Interviewer: The target is CpeT-like protein, with this sequence: MSSFEEALCGHYSNKSQAYSDPQKWPLIHIEWTEIKKGKILECRSWYEYEGRDKPYKHFRAKYKRIHDDIIECDTLDLKRNKKGCGFVFVRMDDGTWWGETNGPCIVNDINITALARFNGTDYWSFDNGRRLRSGAFVWGKEEKDGEFHFLKLPK

The starting minibinder is: MKELEEVYKKLMKKVSNNERLQAHLKAIYLLITKKPEDGGKGDIDEEELEDFLRQALDVYEENGLDEEIKEEIEIFAKIAISIYLK

Designer: Every structure and every effect on binding here is a computational prediction, not a measurement.

Interviewer: The first design combines E19G and E48R. The binder's Glu19, in helix 2, rests against the target's Trp98, and its Glu48, in helix 3, sits near the target's Glu72. Do these substitutions strengthen the binder's hold?

Designer: Yes, predicted binding strengthens, and this becomes the current lead. Arg48 forms a salt bridge with Glu72, while Gly19 hardly reaches Trp98. Turning repulsion into attraction is a plausible reason, though neither substitution is tested alone.

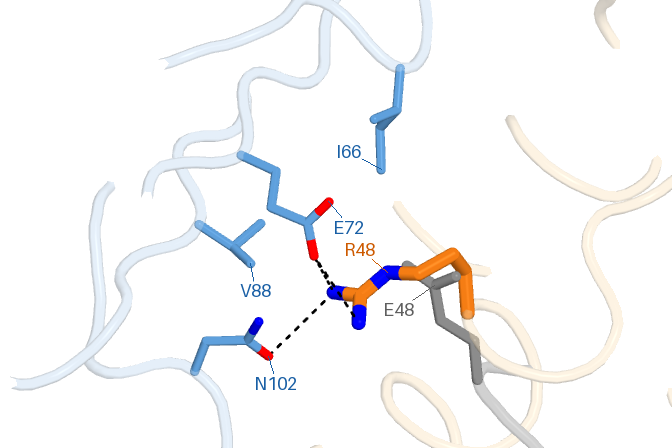
E48R is shown with the old side chain in gray, the new one in orange, and target residues Ile66, Glu72, Val88 and Asn102 in blue. In every panel, a dashed line is a polar contact in that particular model; the description keeps to bonds found in a majority of the models.

Interviewer: The binder's Lys26, in helix 2, makes salt bridges with the target's Asp69 and Asp93, lies against Val90 and Met92, and hydrogen-bonds to the Arg91 backbone. Does the K26R variant hold on more tightly?

Designer: Seemingly not; its modelled grip stays similar, so the current lead keeps lysine. Arginine offers the same charge to the same partners.

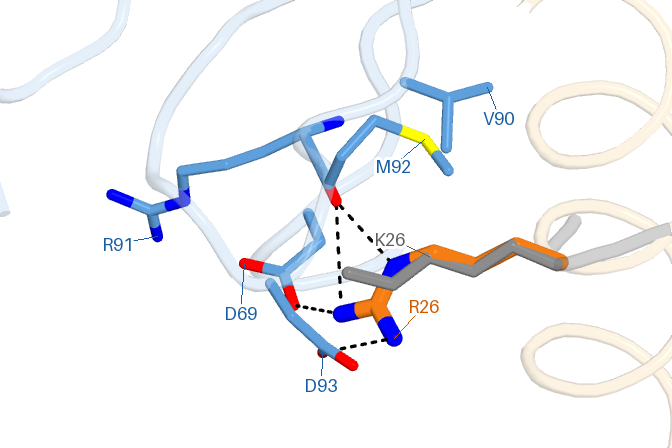
K26R is shown with target residues Asp69, Val90, Arg91, Met92 and Asp93.

Interviewer: Further along helix 2, Leu30 touches the target's His67, Asp69 and Ile70. What would you anticipate from L30M?

Designer: A decline in predicted binding, so leucine stays. Methionine keeps the His67 contact but loses Asp69 and Ile70. Branched leucine probably fits this patch better than a slender, flexible chain.

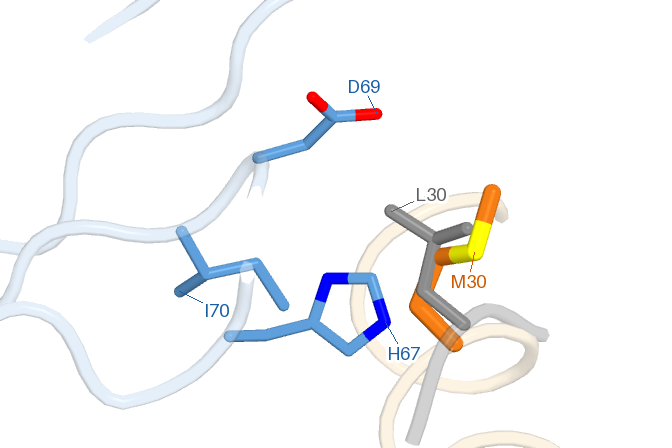
L30M is shown with target residues His67, Asp69 and Ile70.

Interviewer: Next come Q22W, A27V, P36H and V59H. In binder helix 2, Gln22 grazes the target's Met92, and Ala27 its Ile70 and Val90. The binder's loop residue Pro36 has no stable partner, and its Val59, in helix 3, just reaches the target's Glu100. Does this set leave binding intact?

Designer: No, it impairs computed binding and is dropped. Trp22 settles against Met92 and Asp93 of the target, and Val27 against Ile70 and Val90, while the histidines make little or no contact. However, the binder's Lys26 loses Asp69 and Met92. The added bulk may disturb it, but no single substitution can be blamed.

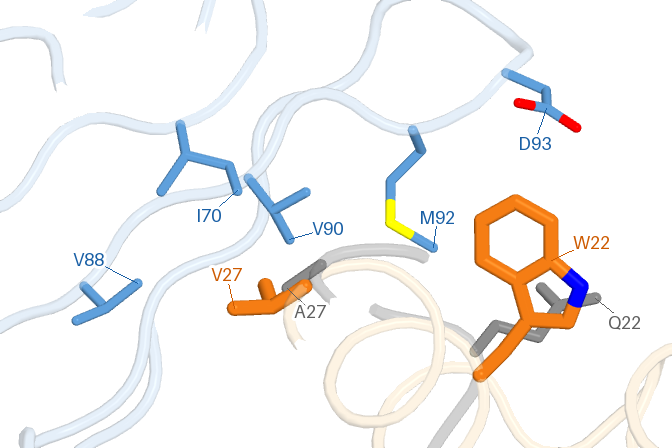
A27V and Q22W are shown with target residues Ile70, Val88, Val90, Met92 and Asp93.

Interviewer: The binder's Ala23, in helix 2, sits against the target's Trp98, and its Arg48 pairs with the target's Glu72. Do A23L and R48E together push affinity up or down?

Designer: Far down in the prediction, and both are discarded. The binder cannot be placed reliably, so there are no new contacts to read. Glu48 presumably restores the repulsion, but the starting design has a bound pose despite that, so crowding by Leu23 may contribute.

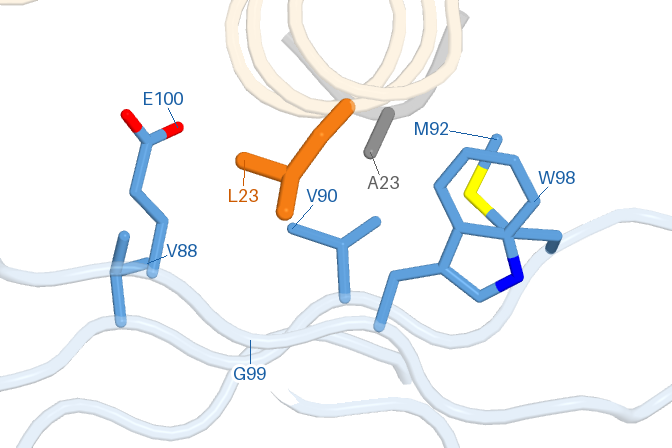
A23L is shown with target residues including Val90, Met92, Trp98 and Glu100.

Interviewer: Now take Q22M, H24P, L30G and E37A. In the binder, Gln22 skims target Met92, His24 in helix 2 hydrogen-bonds to target Glu100, Leu30 covers target His67, Asp69 and Ile70, and the loop's Glu37 has no lasting contact. Is this variant stronger or weaker than the current lead?

Designer: Weaker, as modelled, so it is set aside. Met22 meets the target's Met92, and Ala37 its Arg65 and His67, but Pro24 and Gly30 lose their predecessors' contacts. Proline and glycine also tend to destabilize helices, which may add to the cost.

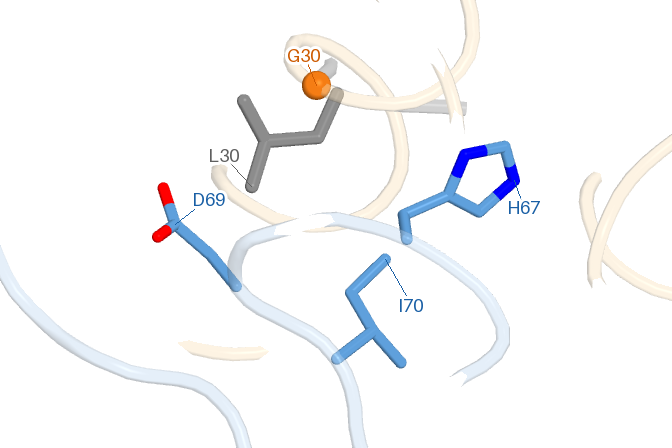
L30G is shown with target residues His67, Asp69 and Ile70.

Interviewer: Phe52, in binder helix 3, leans on the target's Ile66 and Val88. Does F52Y strengthen the binder's hold?

Designer: Yes, it strengthens predicted binding and joins the current lead. Tyr52 gives up Ile66 but keeps Val88 and hydrogen-bonds to the target's Glu72, while the binder's Arg48 now lies against Ile66 and Glu72. Tyrosine seems suited to this boundary, offering a ring to the hydrophobic surface and a hydroxyl to the acid.

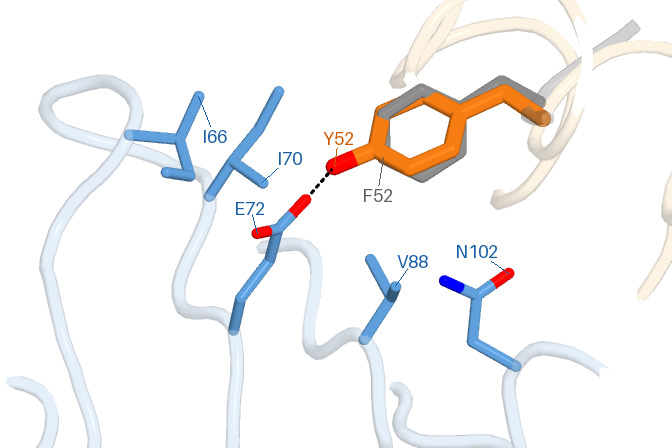
F52Y is shown with target residues Ile66, Ile70, Glu72, Val88 and Asn102.

Interviewer: So the binder's Arg48 and Tyr52 both engage the target's Glu72. Does a variant with R48K and Y52R hold on more tightly?

Designer: Seemingly not; its computed grip loosens, and neither is kept. Lys48 retains the salt bridge but loses the target's Ile66. Arg52 leaves Glu72 and Val88 for a hydrogen bond to the target's Asn102. That probably fails to repay the lost contacts.

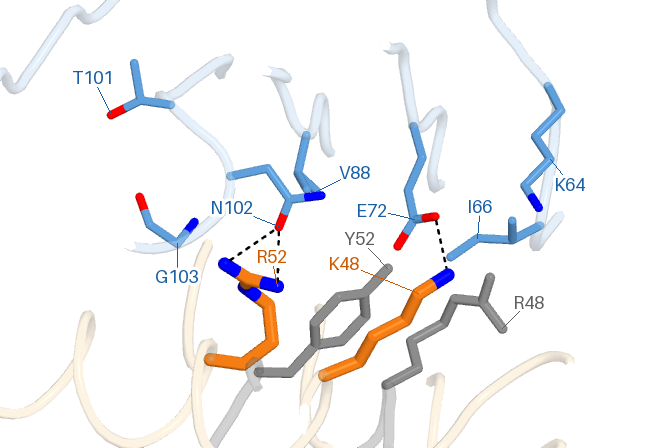
R48K and Y52R are shown with target residues including Lys64, Ile66, Glu72, Val88 and Asn102.

Interviewer: The binder's Gly19 scarcely meets target Trp98, and its Arg48 contacts target Ile66 and Glu72, close to the target's positive Lys64. What would you anticipate from G19Y with R48K?

Designer: A predicted decline, so the current lead stands. Tyr19 reaches the target's Met92 and Trp98, but the binder's Lys26 loses Met92. Lys48 keeps Glu72 and avoids Lys64, yet again loses Ile66. Arginine's longer reach may matter, although R48K is not isolated in either design.

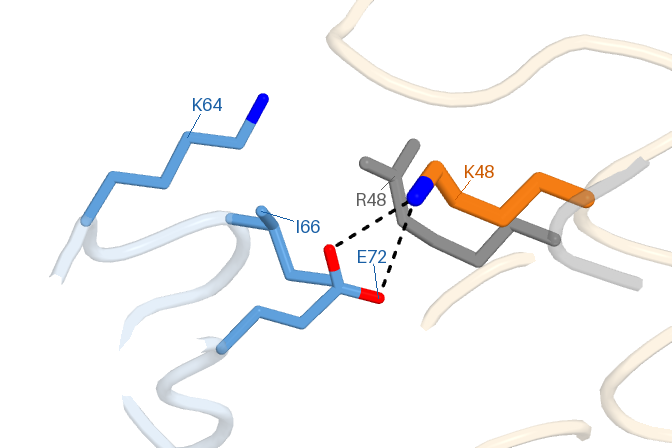
R48K is shown with target residues Lys64, Ile66 and Glu72.

Interviewer: Arg54, in binder helix 3, only brushes the target's Gly103. Does R54K leave binding intact?

Designer: Yes, predicted binding is essentially untouched, and arginine stays. Lys54 finds no regular partner, and there is apparently little to lose here in this design.

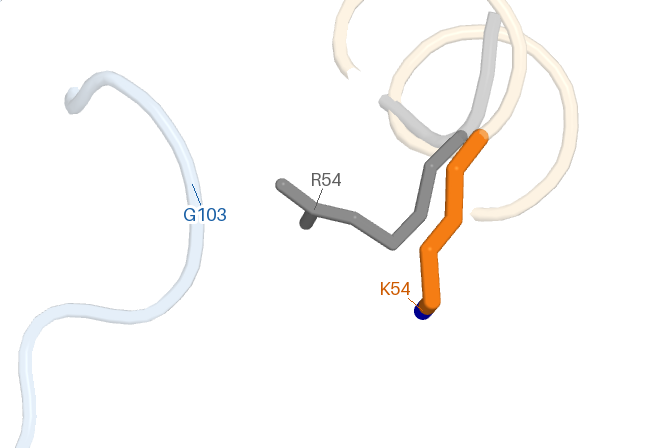
R54K is shown with target residue Gly103.

Interviewer: Consider Q22S, A23I, L30R and Y52N. The binder's Gln22 grazes target Met92, and its Ala23 rests on target Met92 and Trp98. Its Leu30 covers target His67, Asp69 and Ile70, and its Tyr52 engages target Glu72 and Val88. Does affinity go up or down?

Designer: Sharply down, by the prediction, and nothing carries forward. No dependable bound arrangement emerges, so contacts cannot explain it. Crowding at position 23 and removing the leucine and tyrosine are all plausible causes.

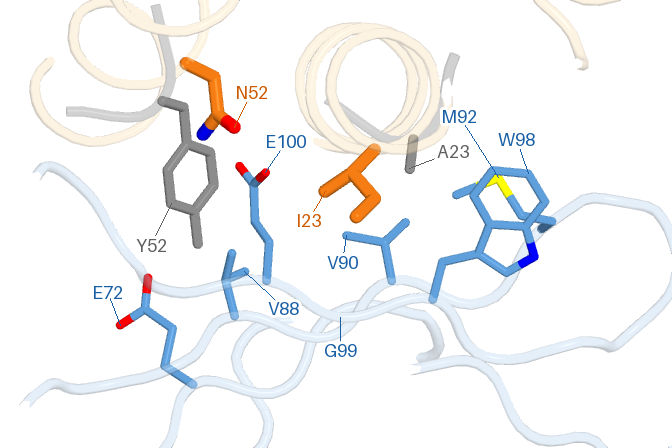
A23I and Y52N are shown with target residues including Glu72, Val88, Met92 and Trp98.

Interviewer: Gln55, in binder helix 3, lies against the target's Asn102. Is the Q55M variant stronger or weaker than the current lead?

Designer: Stronger, as computed, and it becomes the current lead. Met55 keeps Asn102 and adds the target's Val88 and Glu100. Elsewhere, binder His24 nestles against Glu100, and binder Glu47 gains a salt bridge with target Lys83. A flexible nonpolar chain likely covers the surface around Val88 better than a polar amide.

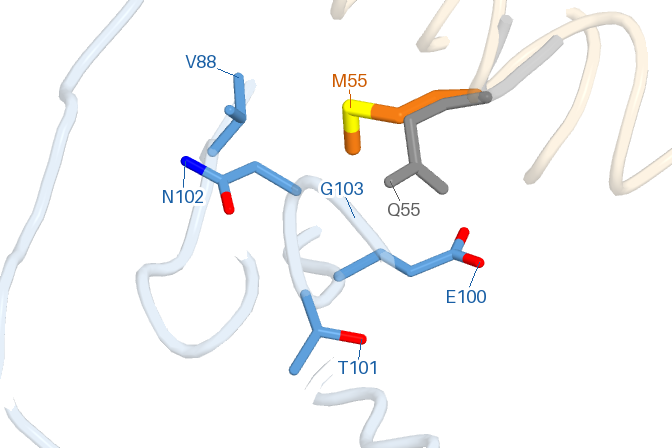
Q55M is shown with target residues including Val88, Glu100 and Asn102.

Interviewer: The binder's Lys26 still contacts the target's Asp69, Asp93, Val90, Met92 and Arg91 backbone. In this background, does the K26R variant hold on more tightly?

Designer: Seemingly not; this time its predicted grip loosens, and the design is not kept. Arginine has all the same partners, so the contacts don't explain the drop.

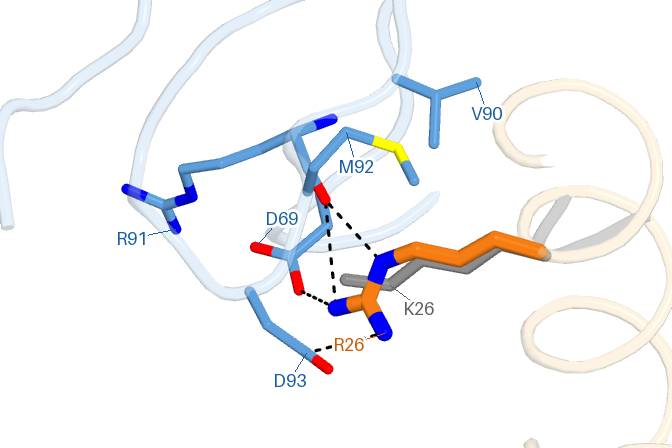
K26R is shown beside target residues Asp69, Val90, Arg91, Met92 and Asp93.

Interviewer: Now K26R comes with T33K, N63Q and Y84E. Lys26 has those same partners, while the binder's Thr33, Asn63 and Tyr84, in helices 2, 3 and 4 respectively, make no consistent target contact. What would you anticipate?

Designer: An improvement in modelled binding, and all four enter the current lead. Arg26 keeps lysine's contacts, Gln63 just reaches the target's Glu143, and Lys33 and Glu84 have no settled target partners. The binder's Arg54 gains hydrogen bonds to the target's Asn102 and Gly103 backbone. A subtle shift in how the binder sits could be responsible, but no one substitution can take the credit.

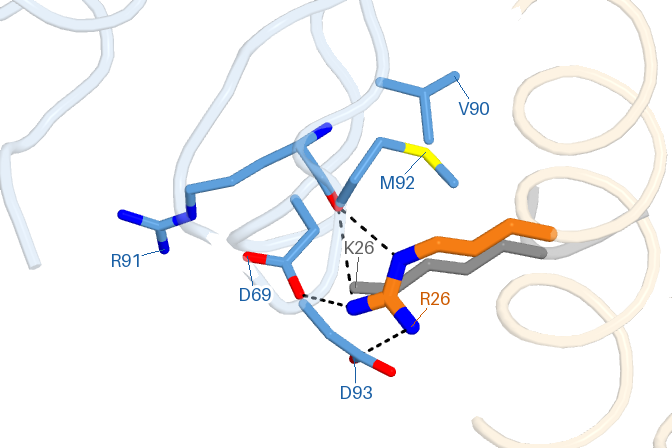
K26R is shown among target residues Asp69, Val90, Arg91, Met92 and Asp93.

Interviewer: Ala27, in binder helix 2, makes only faint contact with the target's Ile70 and Val90. Does A27L leave binding intact?

Designer: No, it impairs predicted binding, so alanine stays. Leu27 reaches the target's Ile70 and Val88, but binder His24 loosens against target Glu100, binder Tyr52 loses Ile70, and binder Arg54 loses a hydrogen bond to the target's Asn102 backbone. The larger side chain may prop the surfaces apart.

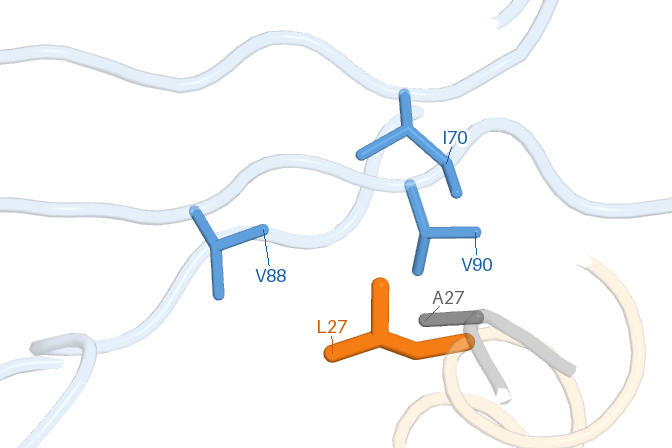
A27L is shown with target residues Ile70, Val88 and Val90.

Interviewer: With that same Ala27 near the target's Ile70 and Val90, and binder Leu30 on the target's His67, Asp69 and Ile70, do A27W and L30H push affinity up or down?

Designer: Down by a large predicted margin, and both are dropped. Trp27 spreads over the target's Ile70, Val88 and Val90, but His30 lacks the Asp69 contact, binder Lys34 loses His67, and binder Arg48 loses target Ile66. Bulk at position 27 again seems to cost contacts elsewhere, though replacing Leu30 may share the blame.

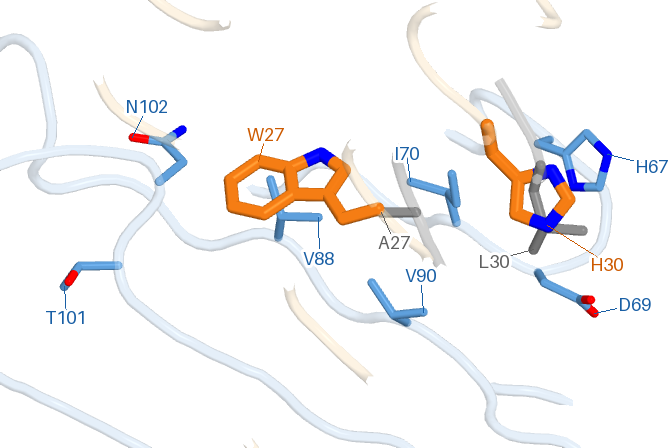
A27W and L30H are shown with target residues including His67, Asp69, Ile70, Val88 and Val90.

Interviewer: Which design is best overall?

Designer: The one carrying E19G, K26R, T33K, E48R, F52Y, Q55M, N63Q and Y84E. It is predicted to bind far better than the start, with a confidently modelled interface. Its sequence is: MKELEEVYKKLMKKVSNNGRLQAHLRAIYLLIKKKPEDGGKGDIDEERLEDYLRMALDVYEEQGLDEEIKEEIEIFAKIAISIELK

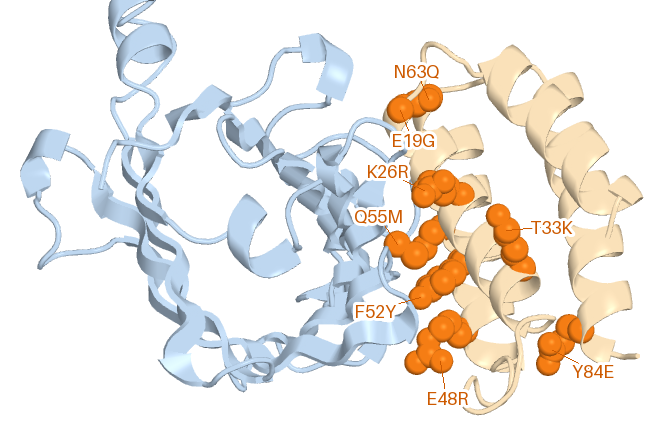
The whole final complex is shown with the target in pale blue, the binder in pale orange, and the side chains that differ from the start as orange spheres.

Interviewer: What does this target want from a binder?

Designer: On binder helix 3, the predictions favor arginine at 48 and tyrosine at 52, both engaging the target's Glu72, and methionine at 55 over the target's Val88. Tyrosine and methionine have the clearest support, since each helps alone. Binder Glu47 and Arg54 add polar links to target Lys83, Asn102 and Gly103.

On helix 2, they favor leucine at 30 against the target's His67 and Ile70. The best designs also keep a positive residue at 26 between the target's Asp69 and Asp93, with no consistent advantage for arginine over lysine, and retain binder Arg20 and His24 facing target Glu100.

They favor keeping alanine at 27 and, less certainly, at 23. They argue against an acid at 48 and probably against proline or glycine in the middle of helix 2. Above all, they disfavor added bulk that gains local contacts while costing established ones elsewhere.